# Nanobody design against a Rap1a immunity protein

The target was a Rap1a immunity protein domain-containing protein from Alphaproteobacteria.

Target sequence: MMKRLFFFALLFLSLPKQDVFAFEDRRTVELMLVGCRFQAQRPAPVRDAEWSQSFECRDALRTIVADGRRQPKFLSSCVPDSVTEHEIARAVVQILERNPERFKERFDIRATTALHEAWPCP

Starting nanobody, numbered sequentially like the target: QVQLQESGGGLVQAGGSLRLSCAASGHTFSIRVMGWFRQAPGKEREFVGAINWRGGSTSYADSVKDRFTISRDNAKNTVYLEMNNLKPEDTAVYYCAAETFDEALNTPEGYKYYWGQGTQVTVSS

Co-folded model of the target and the binder:
Amino acid sequence: MMKRLFFFALLFLSLPKQDVFAFEDRRTVELMLVGCRFQAQRPAPVRDAEWSQSFECRDALRTIVADGRRQPKFLSSCVPDSVTEHEIARAVVQILERNPERFKERFDIRATTALHEAWPCP
Amino acid sequence: QVQLQESGGGLVQAGGSLRLSCAASGHTFSIRVMGWFRQAPGKEREFVGAINWRGGSTSYADSVKDRFTISRDNAKNTVYLEMNNLKPEDTAVYYCAAETFDEALNTPEGYKYYWGQGTQVTVSS
Repeated sequence: MMKRLFFFALLFLSLPKQDVFAFEDRRTVELMLVGCRFQAQRPAPVRDAEWSQSFECRDALRTIVADGRRQPKFLSSCVPDSVTEHEIARAVVQILERNPERFKERFDIRATTALHEAWPCP
Repeated sequence: QVQLQESGGGLVQAGGSLRLSCAASGHTFSIRVMGWFRQAPGKEREFVGAINWRGGSTSYADSVKDRFTISRDNAKNTVYLEMNNLKPEDTAVYYCAAETFDEALNTPEGYKYYWGQGTQVTVSS
């Protein structure tokens, strides 16, 4: 937990939060990779039961990418606007699949580190 | 544990508009994603679009992009498919689908999928 660094003042309302992870979703890598493998494909076949998990991967990665510049330096990511959501999913899948022994860890944390590896901020 | 009921289908002339509804009941708090599919005679069922139940973000098939809009009414546990500039090739039975996830399980067995019975949309020339 971040400690507050100063006496409460008017500027307190403008201070950026150090905790930039907005992680409502606590699903593991193994749970999210099902959808992310589908999202990584382009053109991806869109079929009945697989549509929803691909969509969830897209949404999760959108959130993690949006938070990327606000992460601590050792986790920050700067994904260019030209990179497609399918390309983002592909990079994350490729990186996470290197370590199947870590599939029980939280997806949001592991995906954040994967984005840092793929697109570190300058 | 979730029941889905579509309504709003019917006959409409090409260029017209129609709004479909999908009312969800039961354990609706576990819904994560709602989707719309359609199946024309002799064709495979195809994805039309989806909405994130909590966040409201949407996704659409290319064939309907910019003509169809999915929305949600939180108070009614209902999602809508607003179809504009309808074409004869939009003729199909339209299905509502839901994905739920039991966060207490937090395992693959926590995912469940539910389908409505479908509603017919017919677009005449």

All structures and binding effects described here came from computation, not from experiment.

## Candidate 1: Ala50 to Val, Glu99 to Thr

Swapping Ala50 to Val in CDR2 and Glu99 to Thr in CDR3 raised predicted affinity. Val50 put a larger hydrophobic group against the same target residues, Trp51 and Phe55. Thr99 kept the hydrogen bond to target Ser52 while removing a negative charge near target Glu56. A snugger fit or reduced repulsion could explain the gain. Both swaps were carried forward, making this design the parent.

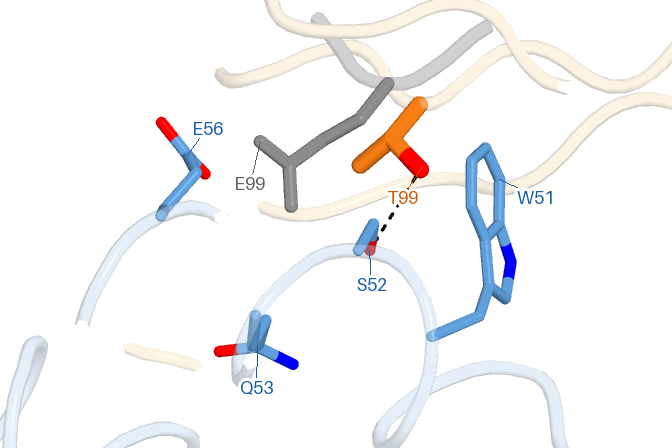
Glu99 to Thr near target Trp51, Ser52, Gln53 and Glu56, with the old side chain gray, the new one orange and target residues blue. The close-ups each come from a single predicted structure, whose polar contacts are dashed; the description keeps to bonds found in a majority of the models.

## Candidate 2: Pro108 to Ser, Tyr111 to Thr

With Pro108 to Ser and Tyr111 to Thr, both in CDR3, predicted binding was weaker. Pro108 had rested against target Leu31 and Val34, while Tyr111 had touched Leu31 and Gln53 and hydrogen-bonded to Glu56. The small polar replacements hardly reached this helical surface, probably leaving it poorly covered. Neither was kept.

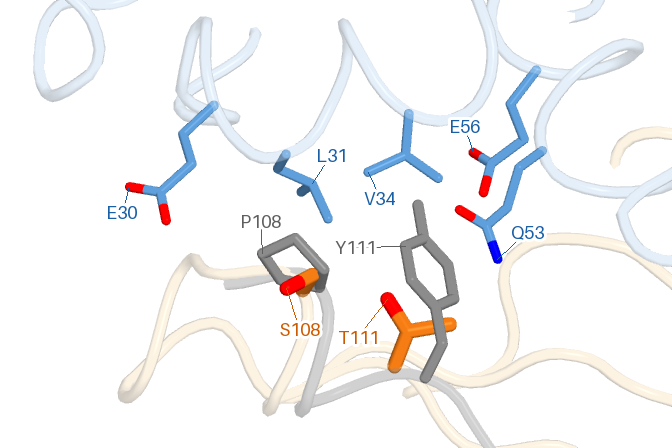
Tyr111 to Thr and Pro108 to Ser, with target Leu31, Val34, Gln53 and Glu56.

## Candidate 3: Asn52 to Asp, Ala98 to Phe

Asn52 to Asp in CDR2, together with Ala98 to Phe in CDR3, ranked lower than the parent. Asn52 had hydrogen-bonded to target Asp59, whereas Asp52 set a like charge beside it, a plausible cost. Phe98 only grazed target Trp51, as alanine had, and binder Thr99 lost its bond to target Ser52. The parent stayed.

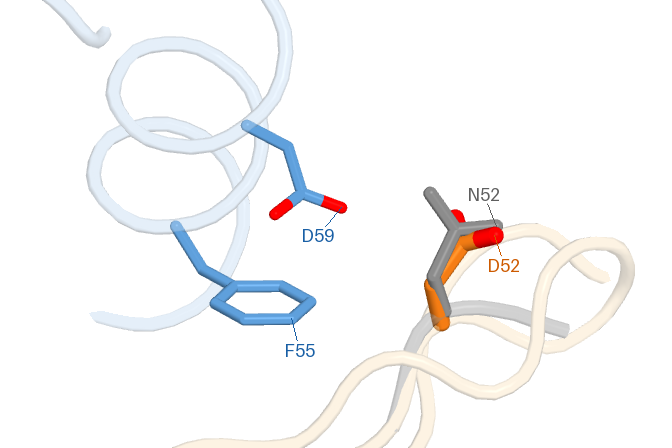
Asn52 to Asp beside target Phe55 and Asp59.

## Candidate 4: Ser59 to Pro, Tyr113 to Phe

Predicted affinity was far lower with Ser59 to Pro in CDR2 and Tyr113 to Phe in CDR3. Pro59 touched target Phe55 and Arg58, but neighboring binder residues 57 and 58 lost their hydrogen bonds to target Asp59 and Arg58, perhaps because proline distorted the backbone. Phe113 lacked the hydroxyl that had bonded to target Gln53. Either swap could have been responsible, and both were dropped.

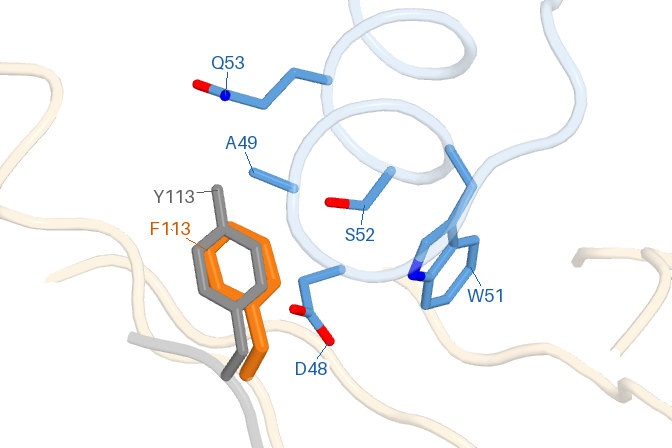
Tyr113 to Phe among target Asp48, Ala49, Trp51, Ser52 and Gln53.

## Candidate 5: Ser57 to Gln, Phe101 to Tyr

Ser57 to Gln in CDR2 and Phe101 to Tyr in CDR3 were together predicted to weaken binding. Gln57 lay against target Asp59 without making serine's hydrogen bond, while Tyr101 met target Leu31 much as phenylalanine had. The missing bond was the visible loss, though a cost from the added hydroxyl could not be excluded. The parent was retained.

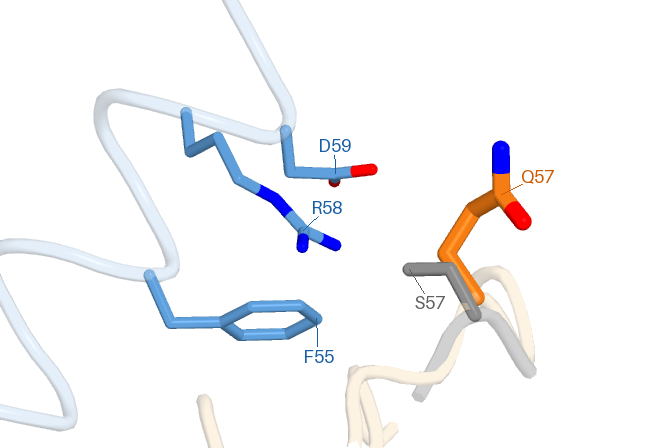
Ser57 to Gln near target Phe55, Arg58 and Asp59.

## Candidate 6: Gly55 to Arg

Gly55 to Arg in CDR2 ranked about level with the parent. Glycine had made no lasting contact, whereas arginine formed a salt bridge with target Asp59 and a hydrogen bond to Thr63. Binder Arg32 and Tyr113 lost some contact elsewhere. Those losses, or the cost of fixing a flexible side chain in place, may have offset the new bonds. The swap was not adopted.

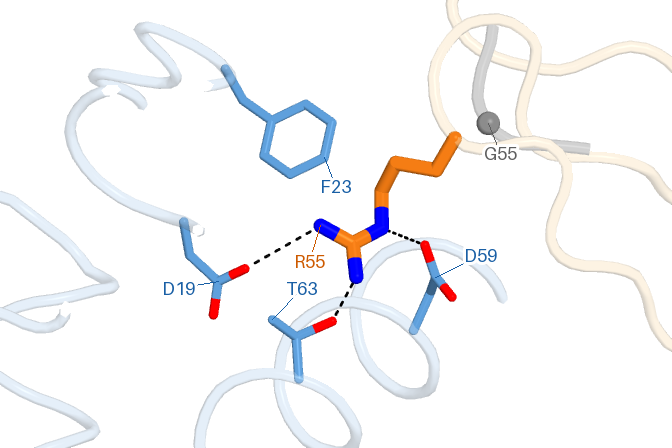
Gly55 to Arg with target Asp19, Phe23, Asp59 and Thr63.

## Candidate 7: Asn52 to His, Pro108 to Tyr

Combining Asn52 to His with Pro108 to Tyr ranked far worse. His52 stayed against target Phe55 but gave up the hydrogen bond to Asp59. Tyr108 kept target Val34 and lost Leu31, suggesting that its broad, rigid ring fitted that patch poorly. The two effects could not be separated, and neither swap was kept.

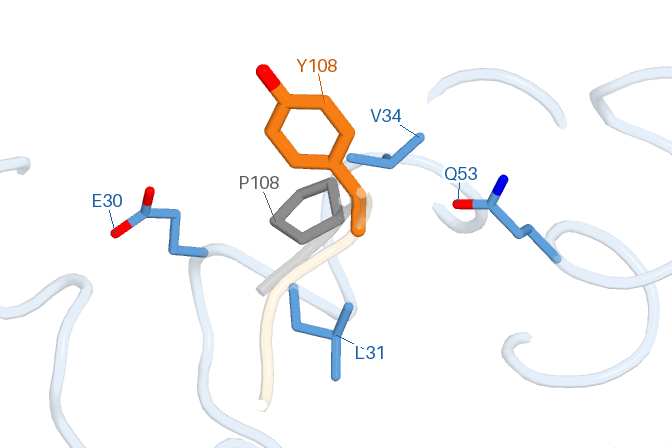
Pro108 to Tyr near target Glu30, Leu31, Val34 and Gln53.

## Candidate 8: Ser57 to Met

Ser57 to Met alone gave weaker predicted binding. Methionine lay along target Phe55 and Asp59 but could not replace serine's hydrogen bond to Asp59. Binder Thr58 also lost its backbone bond to target Arg58, although binder Ser59 gained a bond to that residue. In this parent, the added nonpolar contact apparently did not repay the losses, and serine stayed.

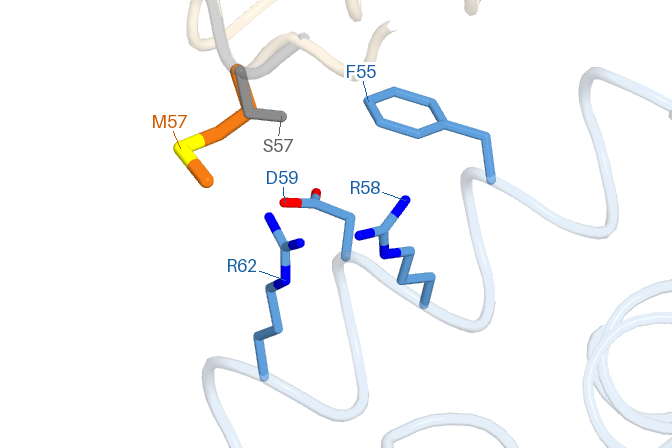
Ser57 to Met beside target Phe55, Arg58, Asp59 and Arg62.

## Candidate 9: Val33 to Phe, Ser57 to Met

Val33 to Phe in CDR1, paired with Ser57 to Met, was predicted to strengthen binding. Phe33 met the same target residues as valine (Trp51, Ser52, Phe55 and Glu56), but offered a broad ring to this aromatic stretch of helix. Met57 lay against target Asp59 and Arg62. The framework also engaged further: binder Phe37 reached target Val46, Phe47 reached Phe55, and Arg45 formed a salt bridge with Asp48. Since Met57 alone had ranked lower, Phe33 probably drove the gain. This design became the parent.

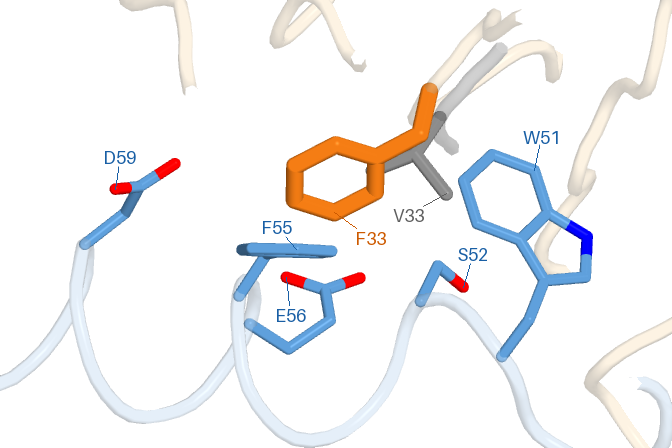
Val33 to Phe against target Trp51, Ser52, Phe55, Glu56 and Asp59.

## Candidate 10: Gly55 to Arg

On the new parent, Gly55 to Arg left predicted affinity essentially unchanged. Where glycine had held no contact, arginine hydrogen-bonded to target Thr63 and the backbone of Asp59, while binder Met57 lost touch with target Arg62. As in candidate 6, extra polar contacts here brought no apparent net benefit, so glycine remained.

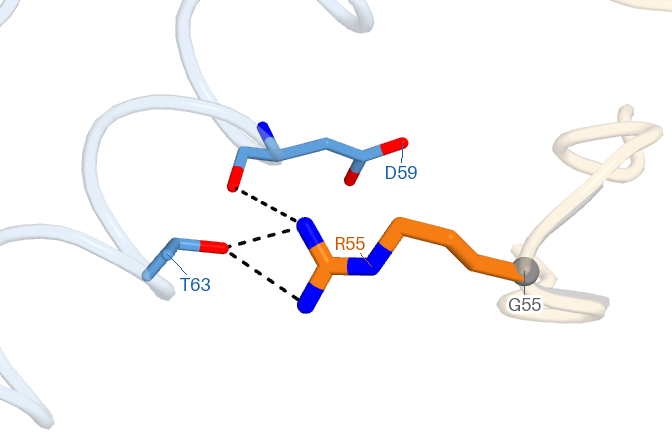
Gly55 to Arg near target Asp59 and Thr63.

## Candidate 11: Thr99 to Phe, Thr107 to Leu

The CDR3 swaps Thr99 to Phe and Thr107 to Leu ranked far lower. Thr99 had hydrogen-bonded to target Ser52, and Thr107 had only brushed target Leu31. The new complex could not be modelled reliably, so there were no contacts to explain the result. Crowding by a ring at 99 was one possibility. Both swaps were discarded.

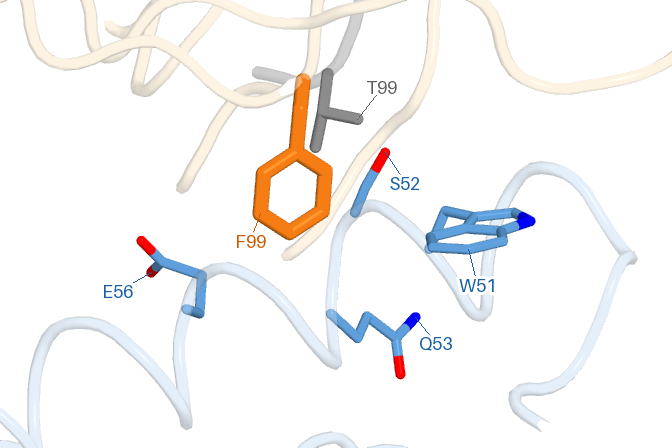
Thr99 to Phe with target Trp51, Ser52, Gln53 and Glu56.

## Candidate 12: Phe33 to Val, Phe101 to Tyr

Predicted binding was much weaker after Phe33 to Val and Phe101 to Tyr. Valine touched the same target residues as the ring had, presumably over less area, and binder Phe47 lost target Phe55. Tyr101 kept target Leu31 but lost Arg27. The result was consistent with a need for the ring at 33, though Tyr101 may have contributed. The parent stood.

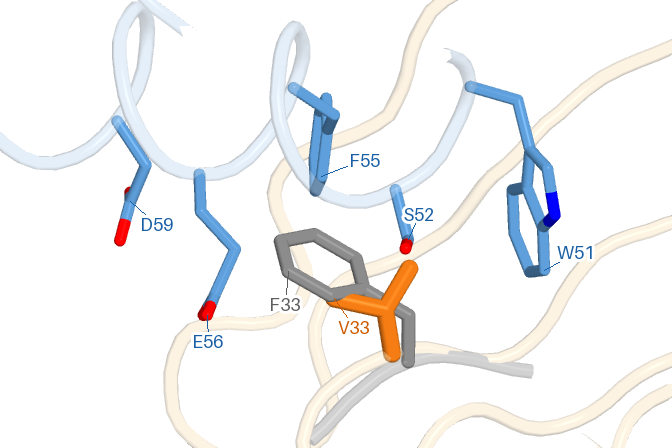
Phe33 to Val near target Trp51, Ser52, Phe55, Glu56 and Asp59.

## Candidate 13: Met57 to Ser, Thr99 to Arg

Met57 to Ser with Thr99 to Arg lowered predicted affinity. Ser57 regained its hydrogen bond to target Asp59 but lost methionine's contact with Arg62. Arg99 gave up threonine's bond to target Ser52 and formed a salt bridge with Glu56, while binder Arg32 lost its own bridge to that residue. The two arginines may simply have competed for one partner. Neither swap was carried forward.

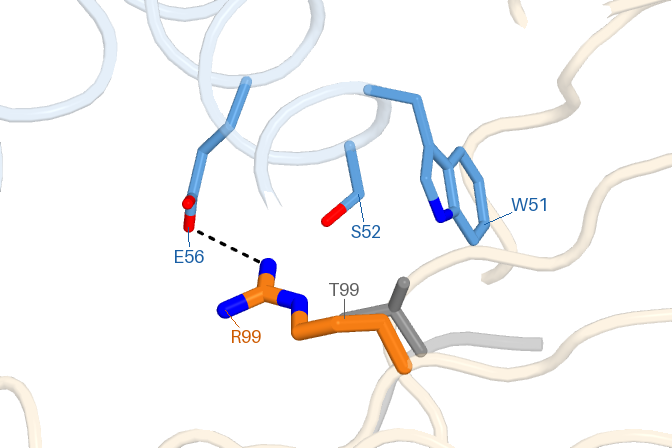
Thr99 to Arg beside target Trp51, Ser52 and Glu56.

## Candidate 14: Phe33 to Leu

The single swap Phe33 to Leu ranked far worse than the parent. Leucine kept target Ser52, Phe55 and Glu56 but did not reach Trp51, and the framework contacts gained in candidate 9 disappeared. Hydrophobicity alone was evidently not enough: the ring seemed both to cover the helix and to seat the framework against the target. Phe33 stayed.

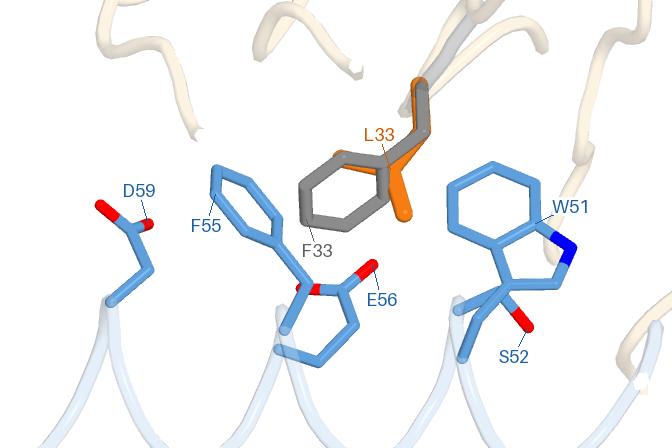
Phe33 to Leu with target Trp51, Ser52, Phe55, Glu56 and Asp59.

## Candidate 15: Pro108 to Met

Predicted affinity was higher with Pro108 to Met. In this parent, proline had touched only target Leu31, whereas methionine also reached Val34, Glu50 and Gln53. Its long, flexible, nonpolar side chain probably followed this surface better than serine or tyrosine had in the earlier paired swaps. This design became the parent.

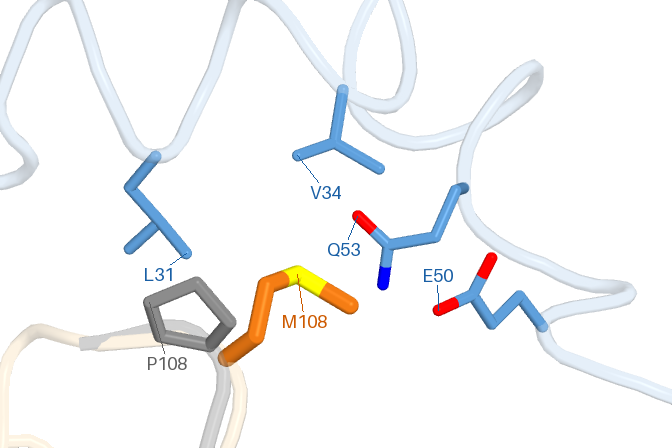
Pro108 to Met among target Leu31, Val34, Glu50 and Gln53.

## Candidate 16: Phe33 to Ile, Asn106 to Trp

Phe33 to Ile, along with Asn106 to Trp in CDR3, was predicted to weaken binding sharply. Ile33 kept the ring's target neighbors, but binder Phe47 lost target Phe55, as it had with valine and leucine. Trp106 lay against the target loop at Arg26 and Arg27, giving up asparagine's hydrogen bond to the Arg26 backbone. Candidate 14 made the missing ring a likely cause, without clearing Trp106. Both swaps were dropped.

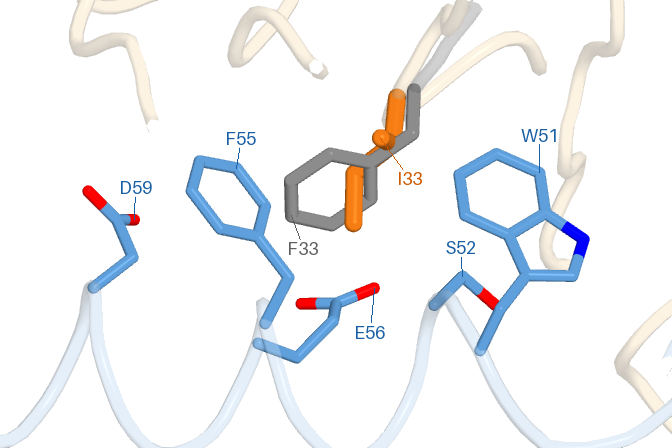
Phe33 to Ile near target Trp51, Ser52, Phe55, Glu56 and Asp59.

## Candidate 17: Arg32 to Phe, Tyr113 to Phe

Arg32 to Phe in CDR1 plus Tyr113 to Phe ranked much lower. Phe32 removed a like charge near target Arg27, but forfeited the salt bridge to Glu56 and made little contact with either. Phe113 kept target Glu50 while losing Trp51 and the hydrogen bond to Gln53. The lost polar bonds probably outweighed any relief of repulsion, and the parent was kept.

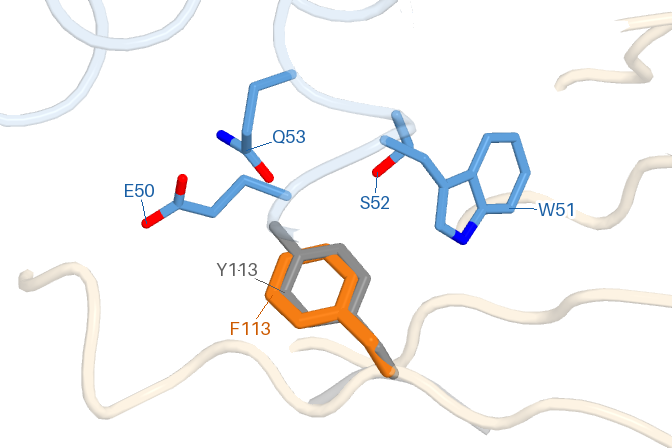
Tyr113 to Phe beside target Glu50, Trp51, Ser52 and Gln53.

## Final design and what the target favored

Candidate 15 was the best design overall. It carried Val33 to Phe, Ala50 to Val, Ser57 to Met, Glu99 to Thr and Pro108 to Met, ranked far higher than the start, and had a confidently predicted interface.

Final sequence: QVQLQESGGGLVQAGGSLRLSCAASGHTFSIRFMGWFRQAPGKEREFVGVINWRGGMTSYADSVKDRFTISRDNAKNTVYLEMNNLKPEDTAVYYCAATTFDEALNTMEGYKYYWGQGTQVTVSS

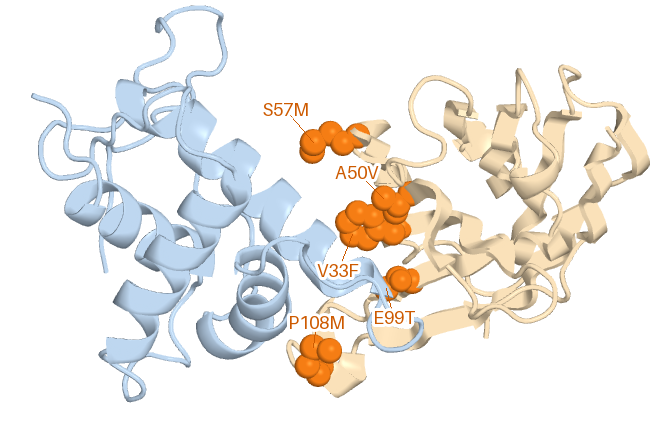
The whole final complex, with the target pale blue, the binder pale orange and side chains that differ from the start as orange spheres.

The predictions favored a hydrophobic center over target Trp51 and Phe55, built from binder Phe33, Val50 and framework Phe37 and Phe47. They also favored a long, flexible nonpolar residue at binder 108, reaching target Leu31 and Val34. These preferences at 33 and 108 had the clearest support, each from a single swap.

Around that center, the better designs kept well-placed polar partners, though the evidence came from paired swaps. These were a small neutral hydrogen-bonder at binder 99 for target Ser52, Arg32 for Glu56, Asn52 for Asp59, and tyrosines at 111 and 113 for Glu56 and Gln53. Met57 was carried along without being shown to help, and arginine at binder 55 added nothing.

The predictions argued against aliphatic replacements for the ring at binder 33 and, less firmly, against acidic side chains near target Glu56 or Asp59, bulky residues at binder 99, proline at binder 59, and removing the hydroxyl of Tyr113.